Antibody variants against a RelE/ParE family toxin

The target is a type II toxin-antitoxin system RelE/ParE family toxin from Alphaproteobacteria.

Target sequence: MSEVVFTATASRQWVKLAPQLRKRIGAKLEAFAQTGRGDIKKLKGQDGARLRVGDYRVIFYQESGDIVVVAVGHRRDIYD

Starting antibody Fv, numbered sequentially along each chain: VH: QVQLVQSGAEVKKPGSSVKVSCKASGGTFSYHEFHWVRQAPGQGLEYLGYILPYRDLINYNEKFKGRVTITADKSTSTAYMELSSLRSEDTAVYYCARTDYLYKFGLSLYWGQGTMVTVSS VL: DVVMTQSPLSLPVTLGQPASISCRSSQSLVYDGGQNGLYWFQQRPGQSPRRLIYKVSNRASGVPDRFSGSGSGTDFTLKISRVEAEDVGVYYCMQGLEDLLTFGQGTKLEIK

Here is the predicted structure of the unmutated complex.
Amino acid sequence: MSEVVFTATASRQWVKLAPQLRKRIGAKLEAFAQTGRGDIKKLKGQDGARLRVGDYRVIFYQESGDIVVVAVGHRRDIYD
Amino acid sequence: QVQLVQSGAEVKKPGSSVKVSCKASGGTFSYHEFHWVRQAPGQGLEYLGYILPYRDLINYNEKFKGRVTITADKSTSTAYMELSSLRSEDTAVYYCARTDYLYKFGLSLYWGQGTMVTVSS
Amino acid sequence: DVVMTQSPLSLPVTLGQPASISCRSSQSLVYDGGQNGLYWFQQRPGQSPRRLIYKVSNRASGVPDRFSGSGSGTDFTLKISRVEAEDVGVYYCMQGLEDLLTFGQGTKLEIK
């Protein structure tokens, strides 16, 4: 079973999101962790991928079956 | 297992610069924060700043802004701290420390062994 | 800037007696959701700091259960139920809520 974990930086970004956004993005992250499905695009030129949730992006990579979130924020603040 | 190995002790003259390295092994280098902290003899811990290599996100303690430069080399998994215009008050042990991913457990720091920098006039 | 203030700065203790160290922050350390970003480190003479307590009250691996942490918001305490000779050193609190870390001044624990 895949676990979702956050880097220190991603944790700080996460707690600054509005509670409703955390709930919505969290649900999509858990769905991806359980099923492997979601609006995913592999990052170009580096390890990892992004999960799209409306106007928001979750940057992550996978390690030992876990999903490691390295950044989360609005698409205007997260470049491709 | 995370290991942080720092460069060796240095003796410097006032007005010069020093660059301390911190080589990381174990884990993913780019996605963790590397923090720099110093300790003058008999004194407490003093924070300098950090880098997140992933996006070259850098921030400094205002006290040292203009004298400290923190960088990272992803190809060698090495973080660097350079302090310029050295004074005798800069004599200290310089530590690097790396964060871990701890959404549920908060911050964890893995400390390097320290690098003694002596500034002698 | 989040300012961390420890007291006392010097703590002589008789072997086997309890010790208590206070740490106060200039701002609340509560994460949204009730978590506190407060950490304790121990630095034995001649050594690098080591993790002691994370997130207020969680002991790091290998830390004896005579160490405990408590508190919330802006007011935090580290307690040692029975001081042993190996506990000599300097204890630091640290906030990890902000990206720039800040430390208390340190409390030097000595055996009388």
């Amino acid at each position: 079973m895949s676990e979702v974990v956050f880097t220190a930086t991603a944790s700080r970004q996460w707690v600054k999101l509005a509670p409703q956004l955390r709930k919505r993005i969290g649900a999509k992250l858990e769905a991806f962790a359980q099923t492997g499905r979601g609006d995913i695009k592999k990052l170009k030129g580096q390890d990892g991928a992004r999960l799209r949730v409306g106007d928001y992006r979750v940057i992550f990579y996978q390690e030992s079956g876990d999903i490691v979130v390295v950044a989360v924020g609005h698409r205007r603040d997260i470049y491709d | 297992q995370v290991q942080l190995v720092q460069s060796g002790a240095e003796v410097k003259k006032p007005g010069s610069s020093v660059k301390v390295s911190c080589k990381a092994s174990g884990g993913t280098f780019s996605y963790h924060e590397f923090h720099w902290v110093r300790q003058a003899p008999g004194q407490g811990l003093e924070y300098l700043g950090y880098i997140l290599p992933y996006r070259d996100l850098i921030n400094y303690n205002e006290k040292f802004k203009g004298r400290v430069t923190i960088t990272a080399d992803k190809s060698t998994s090495t973080a660097y701290m350079e302090l310029s215009s050295l004074r005798s008050e800069d004599t200290a042990v310089y530590y690097c420390a790396r964060t871990d991913y701890l959404y549920k457990f908060g911050l964890s720091l893995y400390w390097g062994q320290g690098t003694m920098v002596t500034v002698s006039s | 800037d989040v300012v961390m203030t420890q007291s006392p700065l010097s703590l002589p203790v008789t072997l086997g007696q309890p010790a208590s160290i206070s740490c106060r922050s200039s701002q609340s350390l509560v994460y949204d959701g009730g978590q506190n970003g407060l950490y304790w480190f121990q630095q034995r003479p001649g050594q690098s700091p080591r993790r002691l307590i994370y997130k207020v009250s969680n002991r790091a691996s290998g830390v004896p259960d005579r160490f405990s942490g408590s508190g919330s918001g802006t007011d935090f305490t580290l307690k040692i139920s029975r001081v042993e000779a190996e506990d000599v050193g300097v204890y630091y609190c640290m906030q990890g809520l902000e990206d720039l870390l800040t430390f208390g001044q340190g409390t030097k624990l000595e055996i009388k």

Every structure and binding outcome here is computed, with no experimental measurement behind it.

1. The first mutant changes VH R to S at position 55 and VH Y to F at position 101. R55 grazes target D77, I78 and Y79, while Y101 rests on target V5, T7 and V68 and hydrogen-bonds to E63. The predicted effect is strongly negative, so the starting design remains the current lead. No reliable bound structure emerges. Losing the arginine, the tyrosine hydroxyl or both could be responsible.

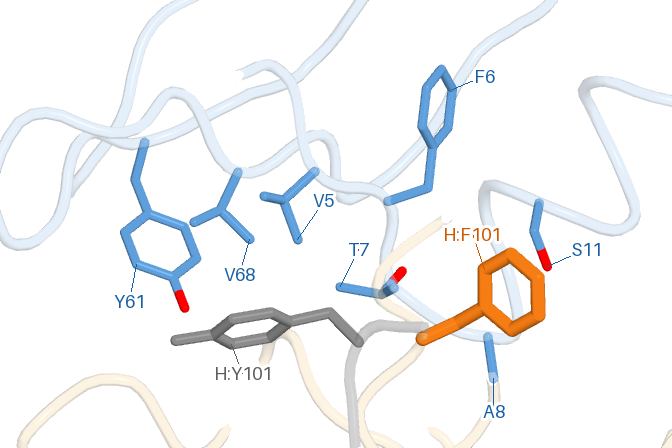
VH Y to F at position 101, with the old side chain gray, the new one orange, and target residues including V5, T7 and V68 blue. These views use one predicted model apiece and draw its polar contacts as dashes; the text goes by what most predictions agree on, which may be fewer bonds.

2. Next come VH L to F at position 107 and VL G to V at position 34. L107 only brushes target A8, and G34 makes no lasting contact. By the model, this mutant is more likely to bind, and it becomes the current lead. F107 packs against target A8 while V34 stays unengaged, suggesting that the larger ring fills a gap, though neither substitution is tested alone.

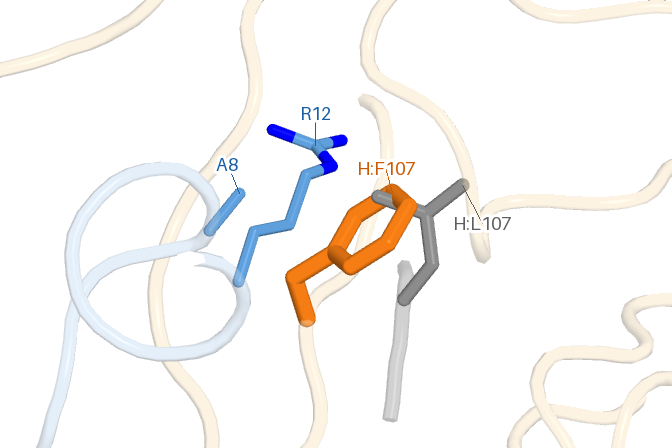
VH L to F at position 107, beside target A8 and R12.

3. VH R to V at position 55 is paired with VH T to W at position 99. In the current lead, R55 lies against target Y79 and T99 against target A8. The pair is predicted to destabilize the complex greatly and is dropped. V55 loses touch with the target, W99 still meets A8, and the antibody shifts. Valine may be too short, or tryptophan too bulky.

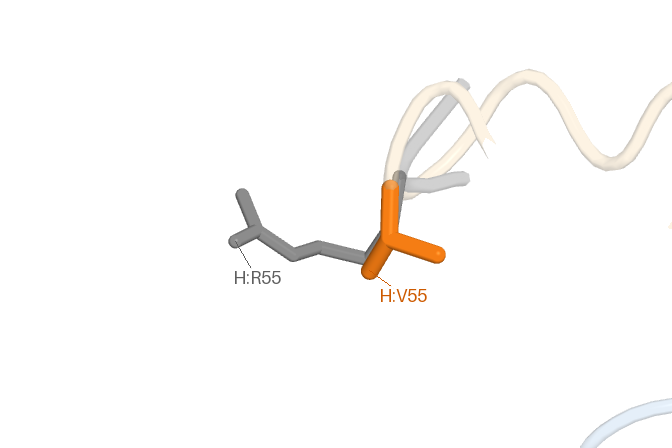
VH R to V at position 55, with the old binder overlaid on the new pose and no target residue near enough to draw.

4. This mutant carries VH Y to D at position 54 and VL D to F at position 32. Y54 packs against target Q46, and D32 forms a salt bridge with target R22. Binding is much less likely, by the model, and the current lead stands. Both new side chains merely skim those partners. The lost charge pair and the lost packing are each plausible causes.

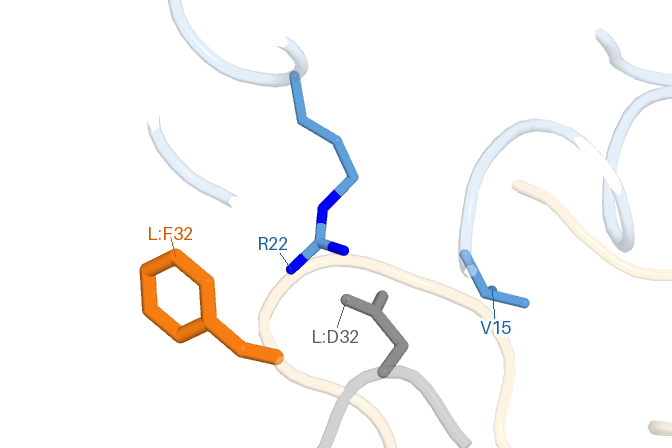
VL D to F at position 32, near target V15 and R22.

5. Two acids become amides: VH E to Q at position 33 and VL D to Q at position 99. E33 hydrogen-bonds to the backbone and side chain of target T9 and forms a salt bridge with target R12, which D99 grazes. The predicted effect is sharply negative, and neither is kept. The model finds no dependable placement, perhaps because target R12 needs a negative charge nearby.

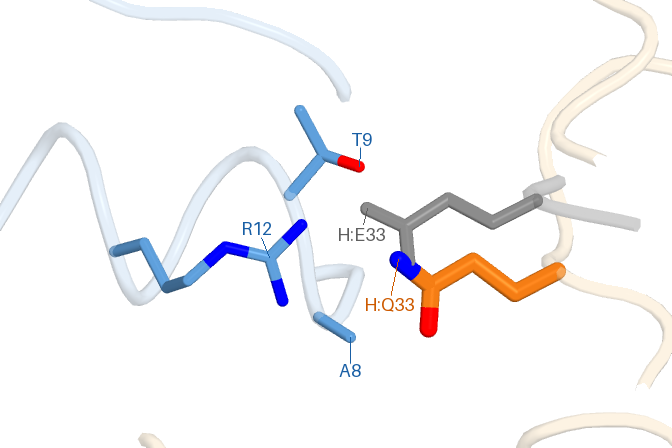
VH E to Q at position 33, with target A8, T9 and R12.

6. In VH, Y to F at position 31 accompanies Y to V at position 54. Y31 hydrogen-bonds to the backbone of target D47 and contacts Y61 and V70, while Y54 leans on target Q46. The substitutions are predicted to stabilize the complex and are carried forward. The antibody repositions, setting F31 against target Y61, E63 and V68, and V54 against target Y61 and V70. Nonpolar side chains probably suit this largely hydrophobic strand surface.

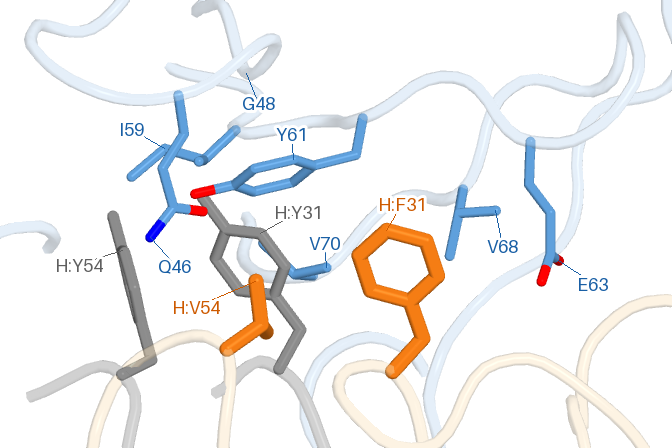
VH Y to F at position 31 and Y to V at position 54, with target Q46, Y61, E63, V68 and V70.

7. VH S to R at position 30 comes with VH L to Y at position 102. S30 has no regular partner, whereas L102 contacts target S11 and shares a backbone hydrogen bond with target F6. The predicted effect is positive, making this the current lead. R30 forms a salt bridge with target D47 and lies against Y61. Y102 keeps the leucine's contacts and adds packing against target F6. Greater reach at either position could explain the gain.

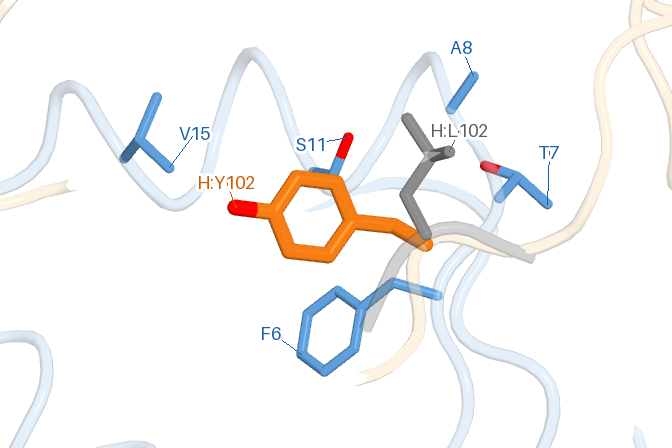
VH L to Y at position 102, among target residues including F6 and S11.

8. Here VH takes Y to T at position 50 and R to E at position 55. Y50 lightly touches target T9 and R12. R55 now rests on target V70 and A71 and hydrogen-bonds to the backbone of I78. The model rates the mutant far less likely to bind, so it is set aside. No trustworthy pose is available, but glutamate cannot donate arginine's hydrogen bond, and removing the Y50 ring may also matter.

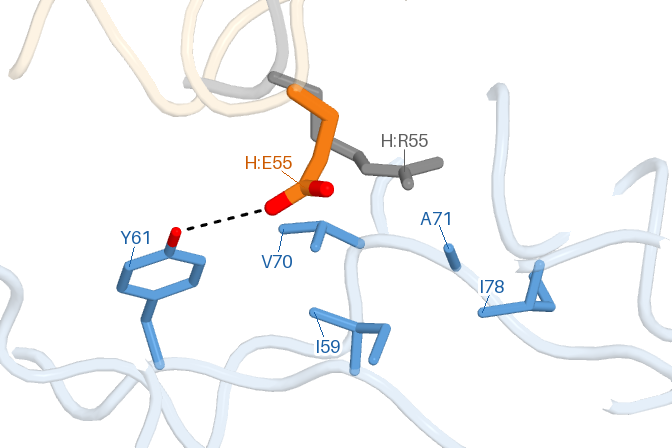
VH R to E at position 55, near target V70, A71 and I78.

9. In VL, the substitutions are Y to W at position 31 and E to Y at position 98. Both old residues engage target K16, Y31 by packing and E98 through a salt bridge. The predicted effect is about neutral, leaving the current lead in place. W31 settles on target V15, and Y98 only brushes target R12 and K16. New hydrophobic contact may offset the lost charge pair.

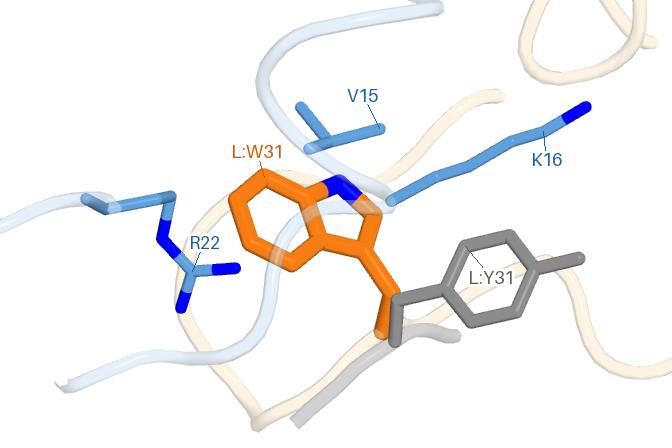
VL Y to W at position 31, with target V15, K16 and R22.

10. VH Y to D at position 101 is tried alone. The tyrosine covers target V5 and V68 and hydrogen-bonds to E63. By the model, the mutant is about as likely to bind, and it is not adopted. D101 contacts target T7 instead, and VH Y102 loses its backbone bond to target F6. The ring apparently matters less than its contacts suggest.

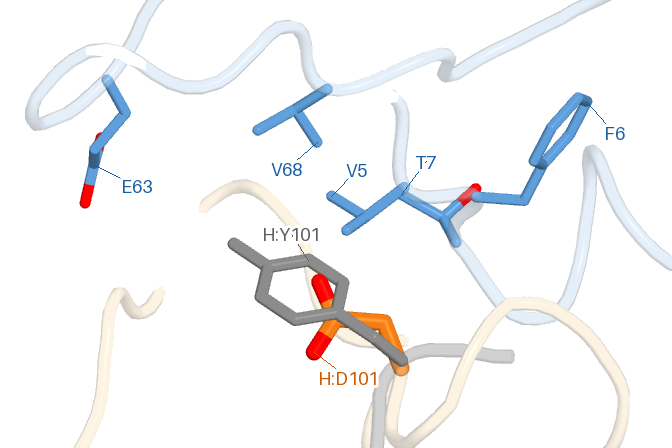
VH Y to D at position 101, with target V5, T7, E63 and V68.

11. Another single substitution is VH L to F at position 52, where leucine sits against target T9. It is predicted to stabilize the complex and joins the current lead. F52 keeps that contact and also reaches target T7 and V70. The broader ring likely covers more of the nonpolar surface these side chains offer.

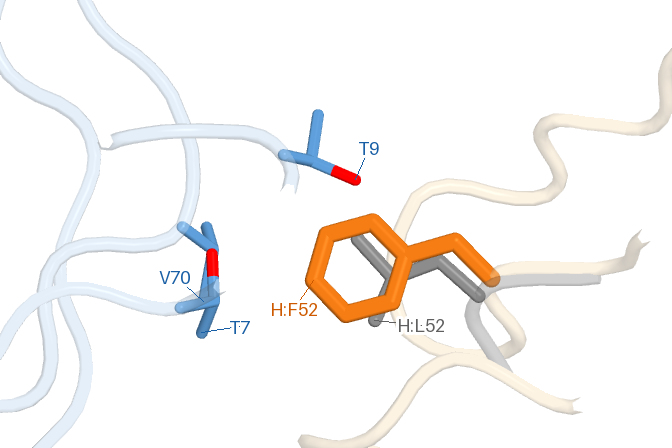
VH L to F at position 52, beside target T7, T9 and V70.

12. VH Y to M at position 101 replaces a tyrosine that now touches target V5, F6, T7, E63 and V68 and hydrogen-bonds to E63. Predicted stability is essentially unchanged, so tyrosine stays. M101 retains only the packing against target V5 and V68. As with aspartate, the ring and its hydrogen bond seem dispensable.

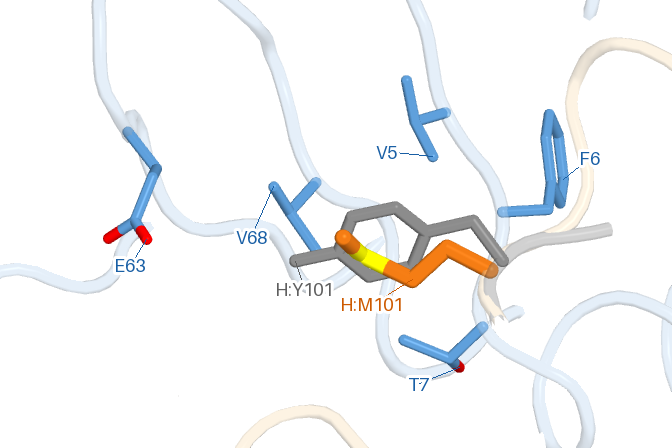
VH Y to M at position 101, with target V5, F6, T7, E63 and V68.

13. This mutant combines VH T to H at position 28 with VH D to Y at position 100. T28 hydrogen-bonds to target E63, and D100 grazes target A8. The predicted effect is negative, and the current lead holds. H28 touches E63 without a hydrogen bond, and Y100 gains nothing on A8. VH Y101 also loses its bond to target E63, and a new salt bridge there from VH R30 may not make up the difference.

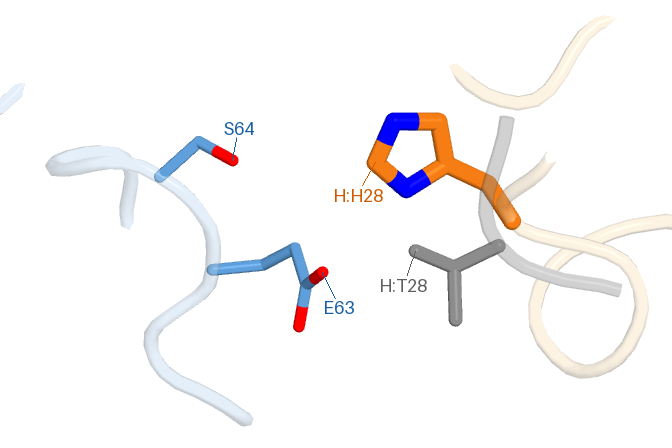
VH T to H at position 28, near target E63 and S64.

14. VH T to Y at position 99 is combined with VH Y to M at position 101. T99 meets target A8, while Y101 spans target V5, F6, T7, E63 and V68. The model makes this mutant less likely to bind, and it is discarded. Y99 still meets A8, but M101 moves to target T7 and A8, and VH Y102 leaves target S11. Since methionine alone is neutral, Y99 is the likely cause, perhaps through crowding.

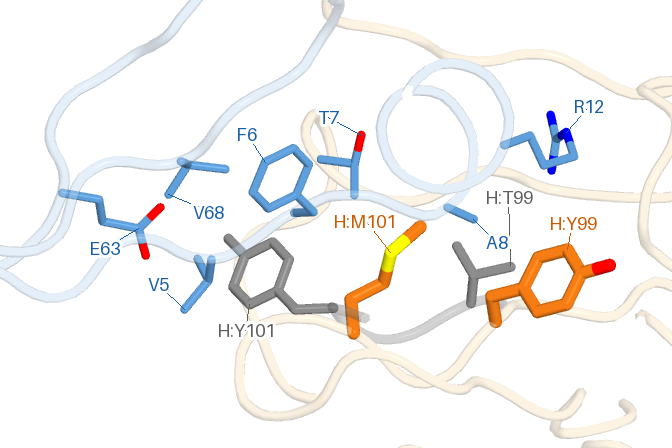
VH T to Y at position 99 and Y to M at position 101, with target V5, T7, A8 and V68.

15. The next substitutions are VH E to R at position 33 and VL E to D at position 98. E33 packs against target A8 and T9, hydrogen-bonds to T9 and pairs with R12, while E98 pairs with target K16. Together they are predicted to destabilize the complex severely, and both glutamates stay. The model yields no convincing arrangement. Repulsion between R33 and target R12 is a reasonable suspect, although the shorter VL acid may contribute.

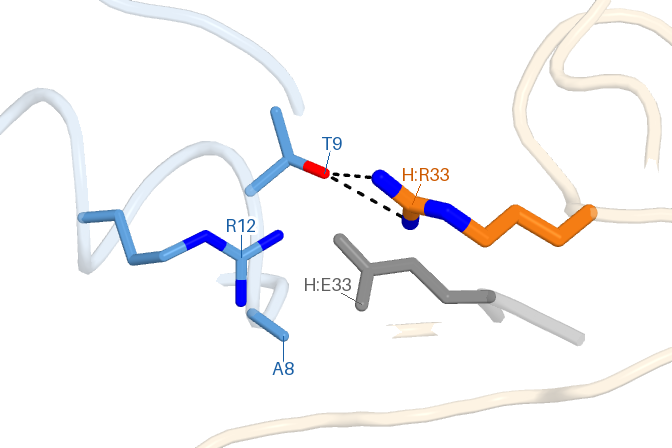
VH E to R at position 33, with target A8, T9 and R12.

16. Two VH rings are replaced: F to H at position 52 and F to I at position 107. F52 covers target T7, T9 and V70, and F107 contacts target A8. Binding becomes less likely, by the model, so the phenylalanines remain. Both replacements keep those partners, and H52 even adds a hydrogen bond to target T9, so their own contacts do not explain the decline.

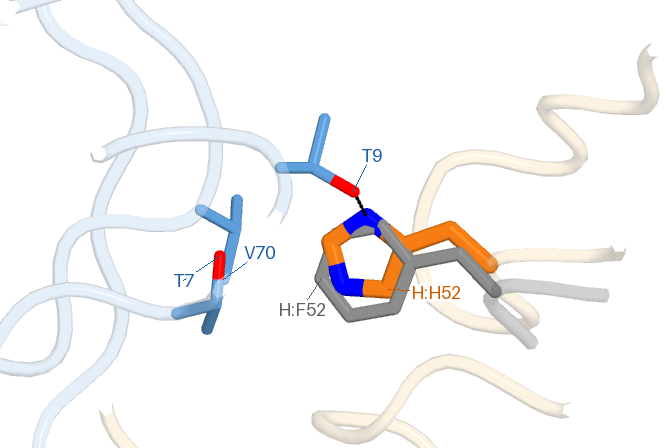
VH F to H at position 52, beside target T7, T9 and V70.

17. VH R to Y at position 30 is tested with VH F to E at position 107. R30 lies against target Y61, and F107 against target A8. The predicted effect is negative, and the current lead is retained. Neither new residue holds a contact with the target. Tyrosine may lack arginine's flexible reach, and glutamate is probably a poor match for alanine's methyl group.

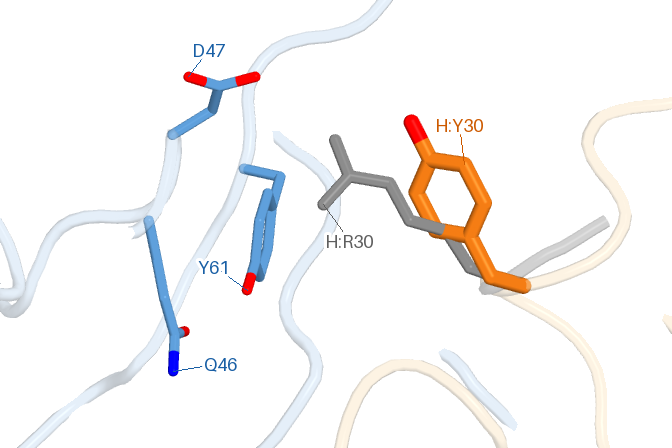
VH R to Y at position 30, near target Q46, D47 and Y61.

The best design overall is mutant 11, which has a confidently predicted interface and is far more likely to bind than the start, by the model. It carries VH R30, F31, F52, V54, Y102 and F107, plus VL V34.

Final sequence: VH: QVQLVQSGAEVKKPGSSVKVSCKASGGTFRFHEFHWVRQAPGQGLEYLGYIFPVRDLINYNEKFKGRVTITADKSTSTAYMELSSLRSEDTAVYYCARTDYYYKFGFSLYWGQGTMVTVSS VL: DVVMTQSPLSLPVTLGQPASISCRSSQSLVYDGVQNGLYWFQQRPGQSPRRLIYKVSNRASGVPDRFSGSGSGTDFTLKISRVEAEDVGVYYCMQGLEDLLTFGQGTKLEIK

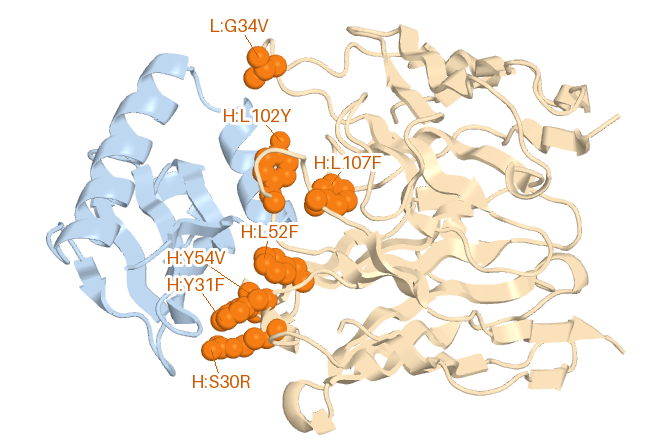
The whole final complex, with the target pale blue, the binder pale orange, and side chains that differ from the start as orange spheres.

The predictions favor nonpolar cover for the target's strand surface and neighboring helix. VH F31 and V54 share the patch formed by target Y61, V68 and V70, VH F52 spans target T7, T9 and V70, and VH F107 meets target A8. VH Y102 pairs with the backbone of target F6, and VH R30 reaches target Y61. Of these, only F52 has its predicted benefit shown in isolation.

They also favor acids facing the target's basic residues, especially VH E33 at target R12 and VL D32 at target R22, with VL D99 also pairing with R12. Arginine appears to suit VH 55, beside the backbone of target I78, and a small hydrogen-bonding residue suits VH 28, beside target E63. VH 101 tolerates aspartate or methionine, and the VL contacts with target K16 seem replaceable.

The things to avoid, inferred mostly from paired substitutions, are neutralizing or reversing the charges facing target R12 and R22, removing VH R55, putting a large ring at VH 99, and trading the phenylalanines at VH 52 and 107 for smaller or more polar side chains.